# Fitting a two-helix minibinder to a DUF6457 domain

A lone tryptophan marks the site, on a short helix studded with aspartates and flanked by loops. The target is a DUF6457 domain-containing protein from Micrococcales, and the binder is an 88-residue miniprotein that faces it with two helices.

Target: MSNQHLPPDALDDWLAGVSDLYGLDGVTTAETTVVLDVARDVSRGVARPAAPLTTYLLGLAVGQAVAAGEDVGAATARLAREVTDLALARPEAGASDPGTPDGERP

Starting binder: SEREELERSLRYARIMMRLFELGLAQIAQRLVAVAEAREAAERRGDEEGRRRAEEEDAKLRRLRVEREAKLRRYREWARRLEEALARQ

Predicted complex (target, then binder):
């Protein structure tokens, strides 16, 4: 990063500060990578605005799993895989067109 | 312009300073709560509860040290940016 841009570790520092603000233990690099991969996969497989909204829902679901006793990293990986599998298994071209009413076309 | 870039960086540095200051206040509140939890566990003879409170206290104190270092870094960076803007 140049001196005219954000400092090194700006994302990590932002996430650390927000975690402190909310009284959370923070996030690992592995968890961050998993969540970013979900956002990318949902954006590609469903829609761009679905990406941030899905990661928000993922956070809520992880919170419920942790409250029920699951490890935060394990819950994150499991729930992320479930939604990614759906986003990537979505038919690319054929399923939305055959038999689809005209009013559903963009 | 160079001045606009310095101003943007200074705004960001000040945001990060406030964020870490608020975060450290939250850590301080959590340390108080942990101390209260430790005392309550001692009064009821709950050894496991006491050990958990001690572990949480140690974790929060390490976190506080790390976050204080980050806050110092942003304060130093903000100071340098203020000096650079004053020379503009």
């Amino acid at each position: 990063m140049s001196n005219q841009h954000l400092p090194p570790d700006a994302l990590d520092d932002w996430l650390a500060g927000v975690s402190d603000l909310y009284g959370l233990d923070g996030v690992t690099t592995a968890e961050t990578t998993v969540v970013l991969d979900v956002a990318r996969d949902v954006s590609r497989g469903v829609a761009r605005p679905a990406a941030p909204l899905t990661t928000y829902l993922l956070g809520l679901a992880v919170g419920q799993a942790v409250a029920a006793g699951e490890d935060v990293g394990a819950a994150t990986a499991r729930l992320a895989r479930e939604v990614t599998d759906l986003a990537l298994a979505r038919p690319e071209a054929g399923a939305s067109d055959p038999g689809t009413p005209d009013g559903e076309r963009p | 312009s160079e001045r606009e870039e310095l101003e943007r960086s200074l705004r960001y540095a000040r945001i990060m300073m406030r964020l870490f200051e608020l975060g450290l206040a939250q850590i301080a509140q959590r340390l108080v709560a942990v101390a209260e939890a430790r005392e309550a566990a001692e009064r009821r003879g709950d050894e496991e509860g006491r050990r958990r409170a001690e572990e949480e206290d140690a974790k929060l104190r390490r976190l506080r040290v790390e976050r204080e270092a980050k806050l110092r870094r942003y304060r130093e960076w903000a100071r340098r940016l203020e000096e650079a803007l004053a020379r503009q």

All structures here are computed, and every effect on binding is a judgment drawn from a predicted interface rather than a measurement.

The binder's first helix lays Tyr12, Met16, Leu19 and Phe20 along the target from Leu6 to Leu21, passing the tryptophan, Trp14. Binder Arg30, Lys59, Arg67 and Lys70 pair with target aspartates. Each mutant is built on the best design so far, called the reference, and compared with it.

## 1. K59R

In this binder, K59R is predicted to leave binding essentially unchanged. Lys59, on the binder's second helix, forms a salt bridge with target Asp25, and arginine makes the same bridge. Either positive group seems to serve, and lysine stays.

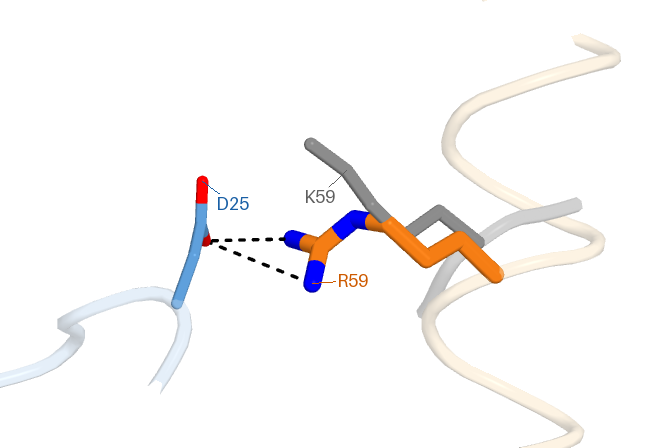
K59R beside target Asp25, with the old side chain in gray, the new one in orange and target residues in blue. In every panel, a dashed line is a polar contact in that particular model; some don't hold up in repeat predictions, and the text doesn't count them.

## 2. E5G/I15M/L19F

E5G/I15M/L19F — predicted call: no real difference. On the binder's first helix, Gly5 grazes target Gln4, and Met15 rests on target Trp14, which isoleucine only brushed. Phe19 keeps target Gly17 and Leu21 but loses Trp14, and the pose shifts. Gains and losses may cancel, and none of the three substitutions is kept.

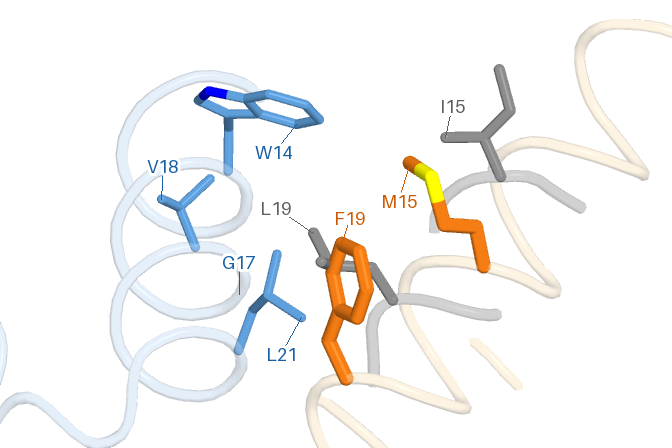
L19F and I15M with target Trp14, Gly17, Val18 and Leu21.

## 3. G23H

The G23H mutant is predicted to associate far less readily than the reference. Binder Gly23, in the first helix, lies just against target Asp20 and Leu21. With histidine there, no reliable pose emerges. The helices probably approach too closely here to admit a ring.

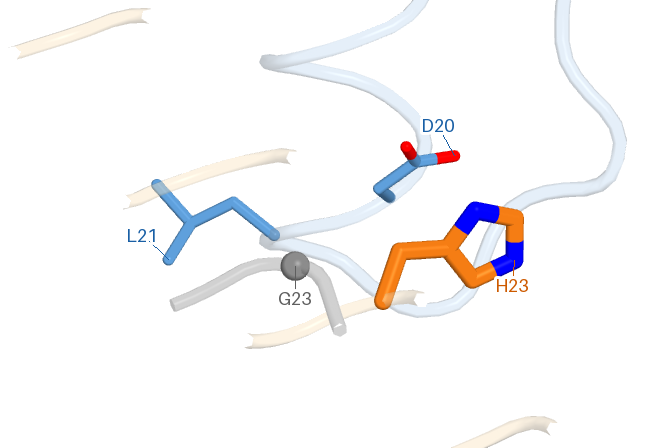
G23H with target Asp20 and Leu21.

## 4. F20K/R30N/Y74V

F20K/R30N/Y74V sharply reduces predicted binding. In the reference, binder Phe20 covers target Asp13 and Gly17, Arg30 bridges to target Asp25, and Tyr74 hydrogen-bonds to target Asp13. The mutant replaces all three and cannot be placed with confidence, so the blame cannot be divided among them.

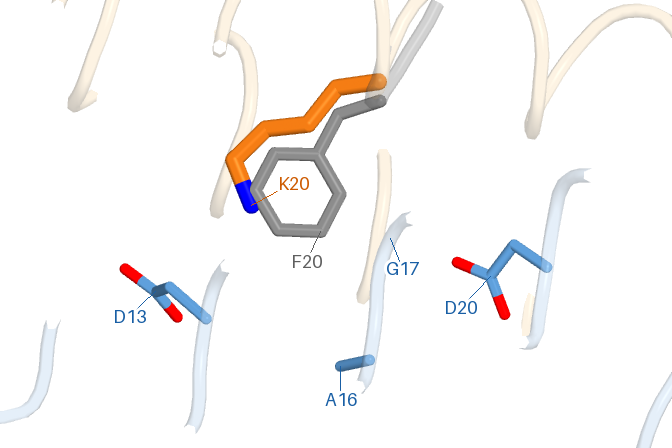
F20K with target Asp13, Ala16, Gly17 and Asp20.

## 5. E5T

For E5T, the computed call is better. Glu5, near the start of the binder, has no steady contact, whereas threonine sits against target His5. Binder Ser9 also gains a hydrogen bond to that histidine's backbone. These contacts may help, as may removing a negative charge facing an acidic target. E5T becomes the reference.

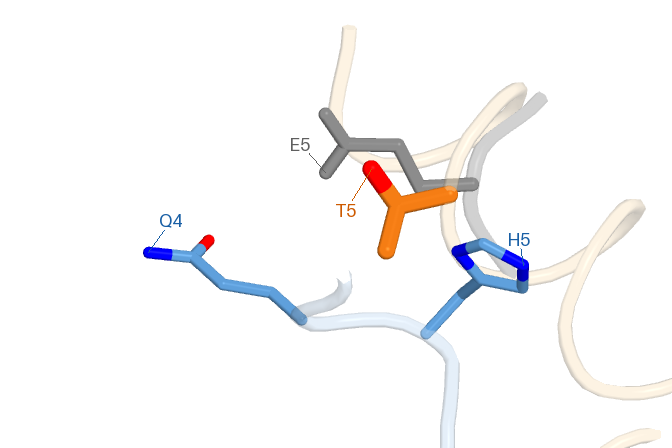
E5T with target Gln4 and His5.

## 6. G23Y

The G23Y mutant is expected to bind far less readily than the reference. Like histidine, tyrosine in place of binder Gly23 leaves no trustworthy pose. Two different rings with the same result suggest a lack of room beside target Asp20 and Leu21.

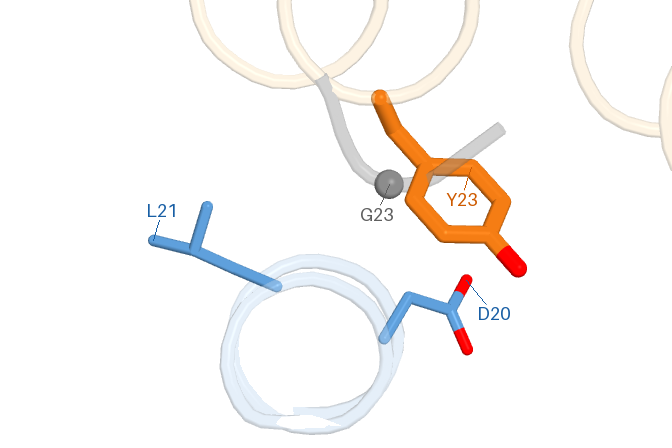
G23Y with target Asp20 and Leu21.

## 7. Y12F

In this binder, Y12F boosts predicted binding. Binder Tyr12 lies on target Leu6, Pro7 and Ala10 and, in the reference, hydrogen-bonds to the Ala10 backbone. Phenylalanine gives up that bond but keeps all the packing. This nonpolar patch apparently prefers a ring without a hydroxyl. Y12F joins E5T in the reference.

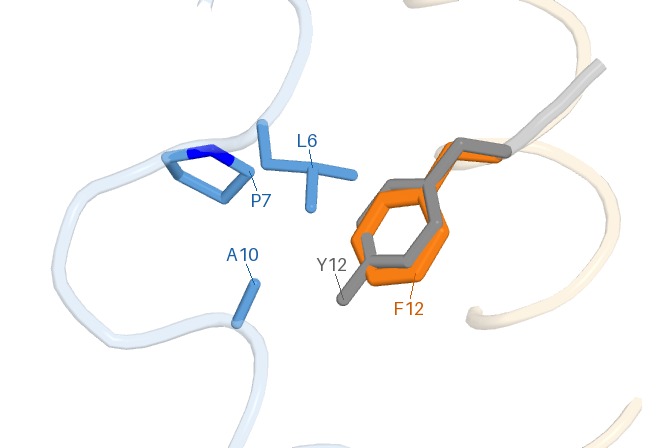
Y12F with target Leu6, Pro7 and Ala10.

## 8. R8H/F12N/L63M

R8H/F12N/L63M — predicted call: worse. Binder His8 loses arginine's contact with target His5, Asn12 leaves the nonpolar patch, and the Ser9 hydrogen bond disappears. Met63, on the binder's second helix, only skims target Asp20, Leu24 and Asp25. Losing the phenyl ring is a plausible cause, but this mutant does not isolate it.

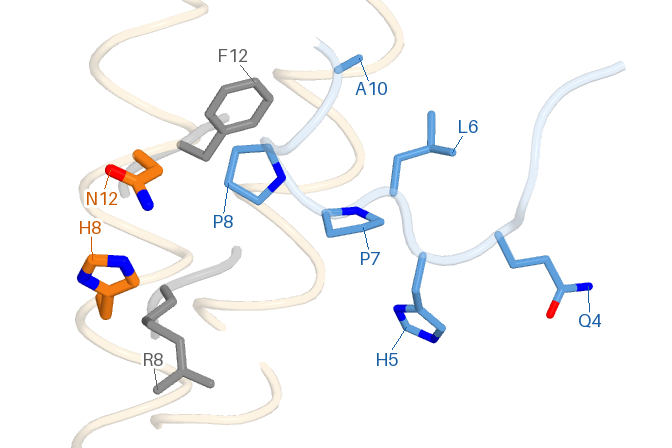
F12N and R8H with target Gln4, His5, Leu6, Pro7, Pro8 and Ala10.

## 9. S9N

The S9N mutant is modelled to associate about as readily as the reference. Binder Ser9 hydrogen-bonds to the backbone of target His5, while asparagine bonds to that of target Asn3. Neighboring binder residues trade contacts with target His5 and Pro7 for Asn3 and Gln4. This end of the target seems adaptable, and serine stays.

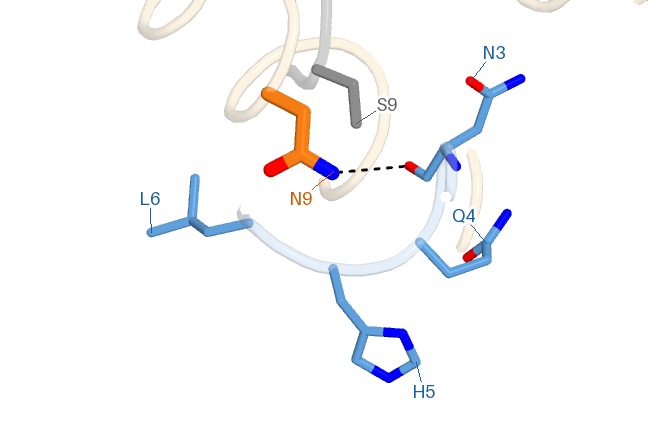
S9N with target Asn3, Gln4, His5 and Leu6.

## 10. Q26T

Q26T makes little difference to predicted binding. Gln26, on the binder's first helix, only brushes target Asp20 and Leu21. Threonine does likewise and adds a faint contact with target Gly23. Neither engages firmly, which may explain the tie, and glutamine stays.

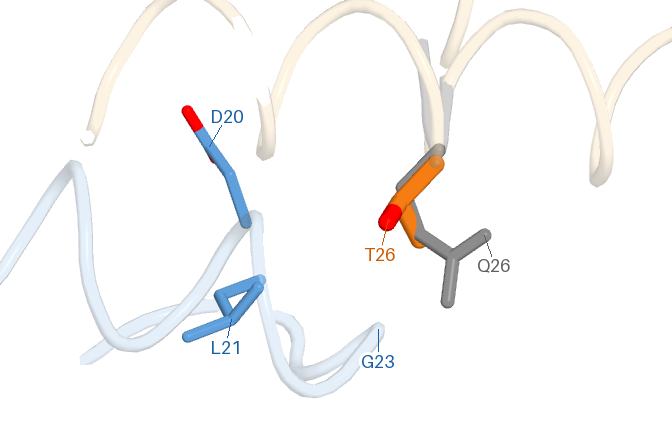
Q26T with target Asp20, Leu21 and Gly23.

## 11. R67K

For R67K, the computed call is much worse. Arg67, on the binder's second helix, lies against target Ala16 and Asp20 and forms a salt bridge with the latter. Lysine keeps the bridge but loses the packing, and several contacts elsewhere rearrange. Charge alone appears insufficient, so arginine's reach and flat guanidinium group probably matter.

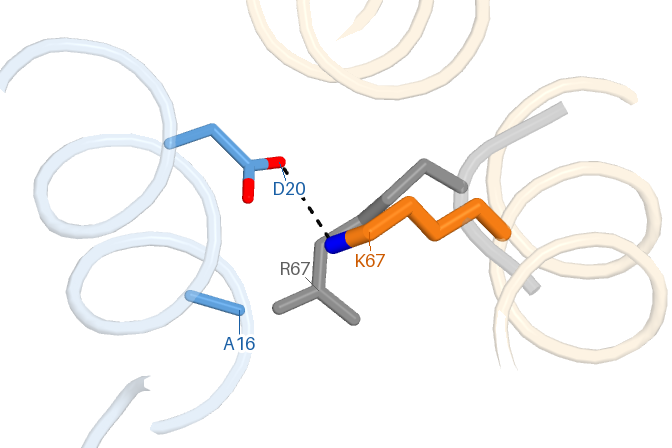
R67K with target Ala16 and Asp20.

## 12. F20R

The F20R mutant is predicted to associate far less readily than the reference. Binder Phe20 rests on target Asp13 and Gly17. Arginine instead bridges to target Asp13 and Asp20 and hydrogen-bonds to the Asp13 backbone. These new polar bonds apparently cannot replace a nonpolar ring lying over the surface that glycine leaves open.

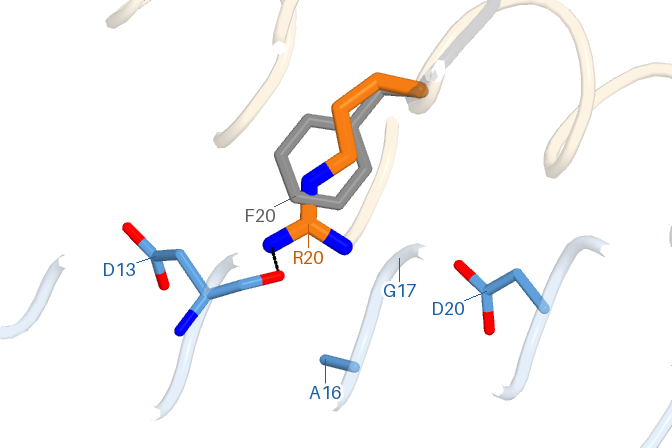
F20R with target Asp13, Ala16, Gly17 and Asp20.

## 13. R8K/V34A/L63W

In this binder, R8K/V34A/L63W strengthens predicted binding. Binder Lys8 keeps the contact with target His5, and position 34 makes no steady contact before or after. Trp63 lies against target Asp25, whereas leucine only grazed target Asp20. Binder Gln26 also settles onto target Leu21, while Arg67 leaves target Ala16. The larger ring may help, but its effect is not isolated. All three substitutions enter the reference.

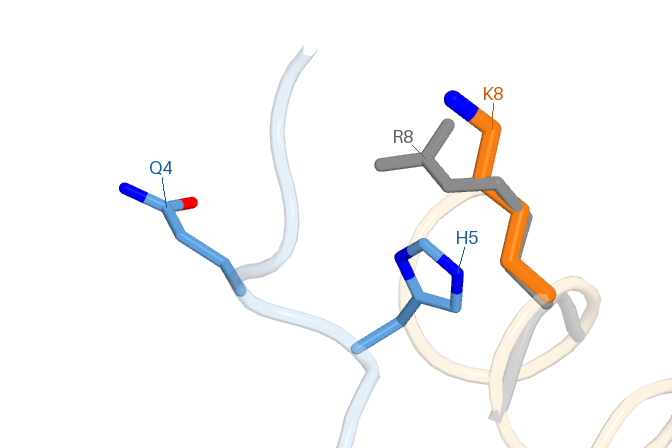
R8K with target Gln4 and His5.

## 14. F20H

F20H — predicted call: much worse. Histidine hydrogen-bonds to the backbone of target Asp13 but loses the packing of binder Phe20 on Asp13 and Gly17. Binder contacts with target His5 and Pro7 also thin out. Taken with F20R, this suggests the position needs a hydrophobic face, which a smaller, polar ring does not supply.

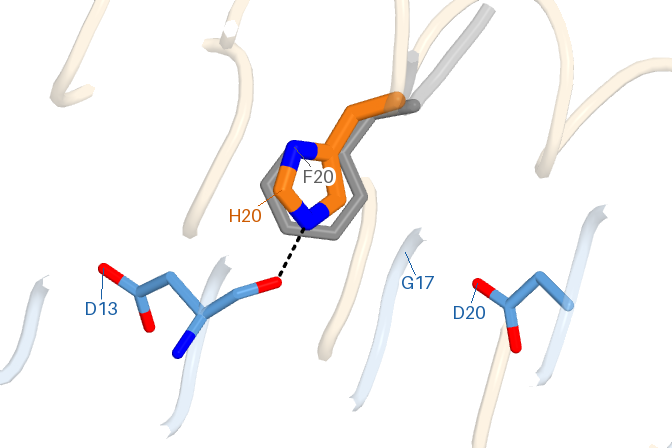
F20H with target Asp13, Gly17 and Asp20.

## 15. L19M

The L19M mutant is expected to bind less readily than the reference. Binder Leu19 nestles among target Trp14, Gly17, Val18 and Leu21, and methionine touches the same four. The contacts do not explain the loss, though methionine's greater flexibility could carry a cost.

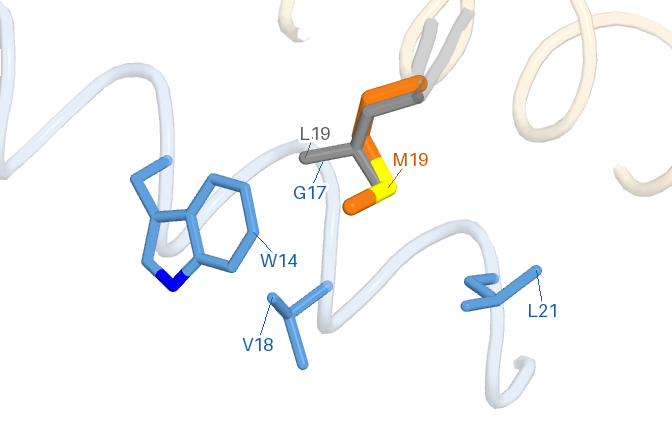
L19M with target Trp14, Gly17, Val18 and Leu21.

## 16. K8R/R30S/K59E

K8R/R30S/K59E greatly weakens predicted binding. Binder Ser30 loses arginine's salt bridge to target Asp25 and its hydrogen bond to the backbone of target Gly23. Binder Glu59 turns the other bridge to Asp25 into a meeting of like charges, while Arg8 only grazes target His5. Stripping Asp25 of both partners is the likeliest cause, though the substitutions are not tested separately.

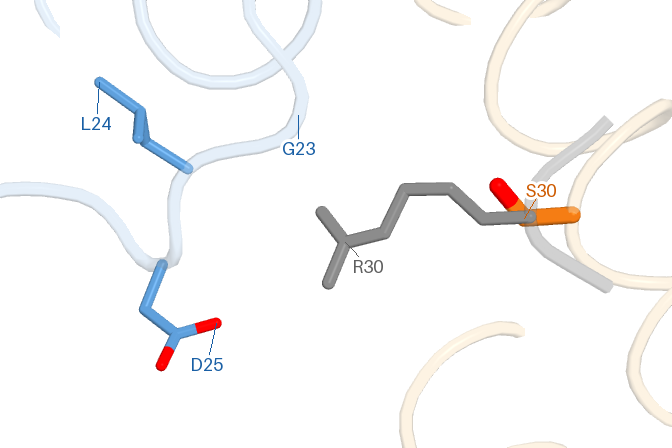
R30S with target Gly23, Leu24 and Asp25.

## 17. R67H

For R67H, the computed call is much worse. Histidine still touches target Asp20, but offers a hydrogen bond where binder Arg67 makes a salt bridge. Binder Gln26 also slips off target Leu21. Lysine keeps only the bridge and histidine loses it, so this position seems to need charge and packing together.

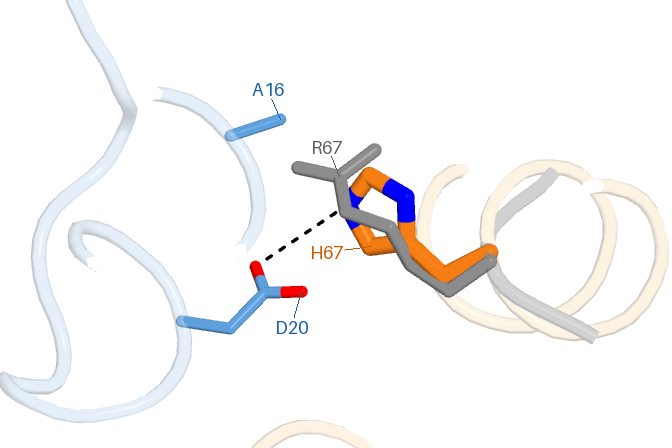
R67H with target Ala16 and Asp20.

## 18. T5L

The T5L mutant is predicted to associate about as readily as the reference. Binder Thr5 sits against target His5, while leucine only skims target Gln4 and His5. Close packing here thus seems dispensable, and E5T may owe more to the removal of glutamate. Threonine stays.

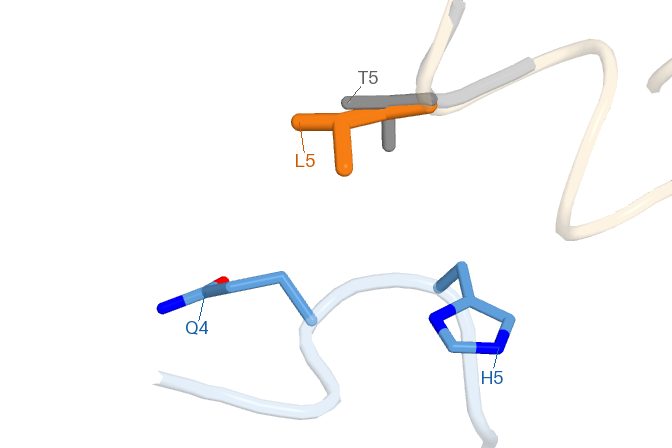
T5L with target Gln4 and His5.

## What the target wants

The best design is mutant 13, carrying E5T/R8K/Y12F/V34A/L63W. Its modelled interface is confident, and it is predicted to bind far better than the starting binder.

Final binder: SERETLEKSLRFARIMMRLFELGLAQIAQRLVAAAEAREAAERRGDEEGRRRAEEEDAKLRRWRVEREAKLRRYREWARRLEEALARQ

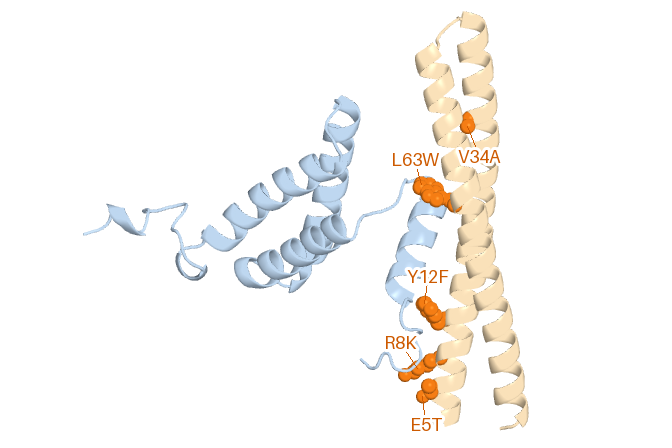
The final complex, with the target in pale blue, the binder in pale orange and the side chains that differ from the start as orange spheres.

The predictions favor a hydrophobic stripe along the binder's first helix: Phe12 on target Leu6, Pro7 and Ala10, Leu19 beside target Trp14 and Leu21, and Phe20 over target Gly17. Binder Met16 completes the stripe but is never varied. Binder Gly23 appears to allow the helices their close approach.

Around this stripe, the predictions favor positive partners for the target's aspartates. Target Asp20 calls specifically for arginine at binder position 67. Target Asp25 is served by binder Arg30 and by lysine or arginine at 59, with Trp63 a possible aid. Binder Lys70 and Tyr74 meet target Asp13, though neither is tested alone. Binder positions 5, 9 and 26 allow some variation, with threonine or leucine preferred to glutamate at 5.

On the binder, the predictions argue against rings at 23, polar or charged side chains at 20, methionine at 19, and lysine or histidine at 67, and probably against trading the positive charges near target Asp25 for neutral or acidic groups.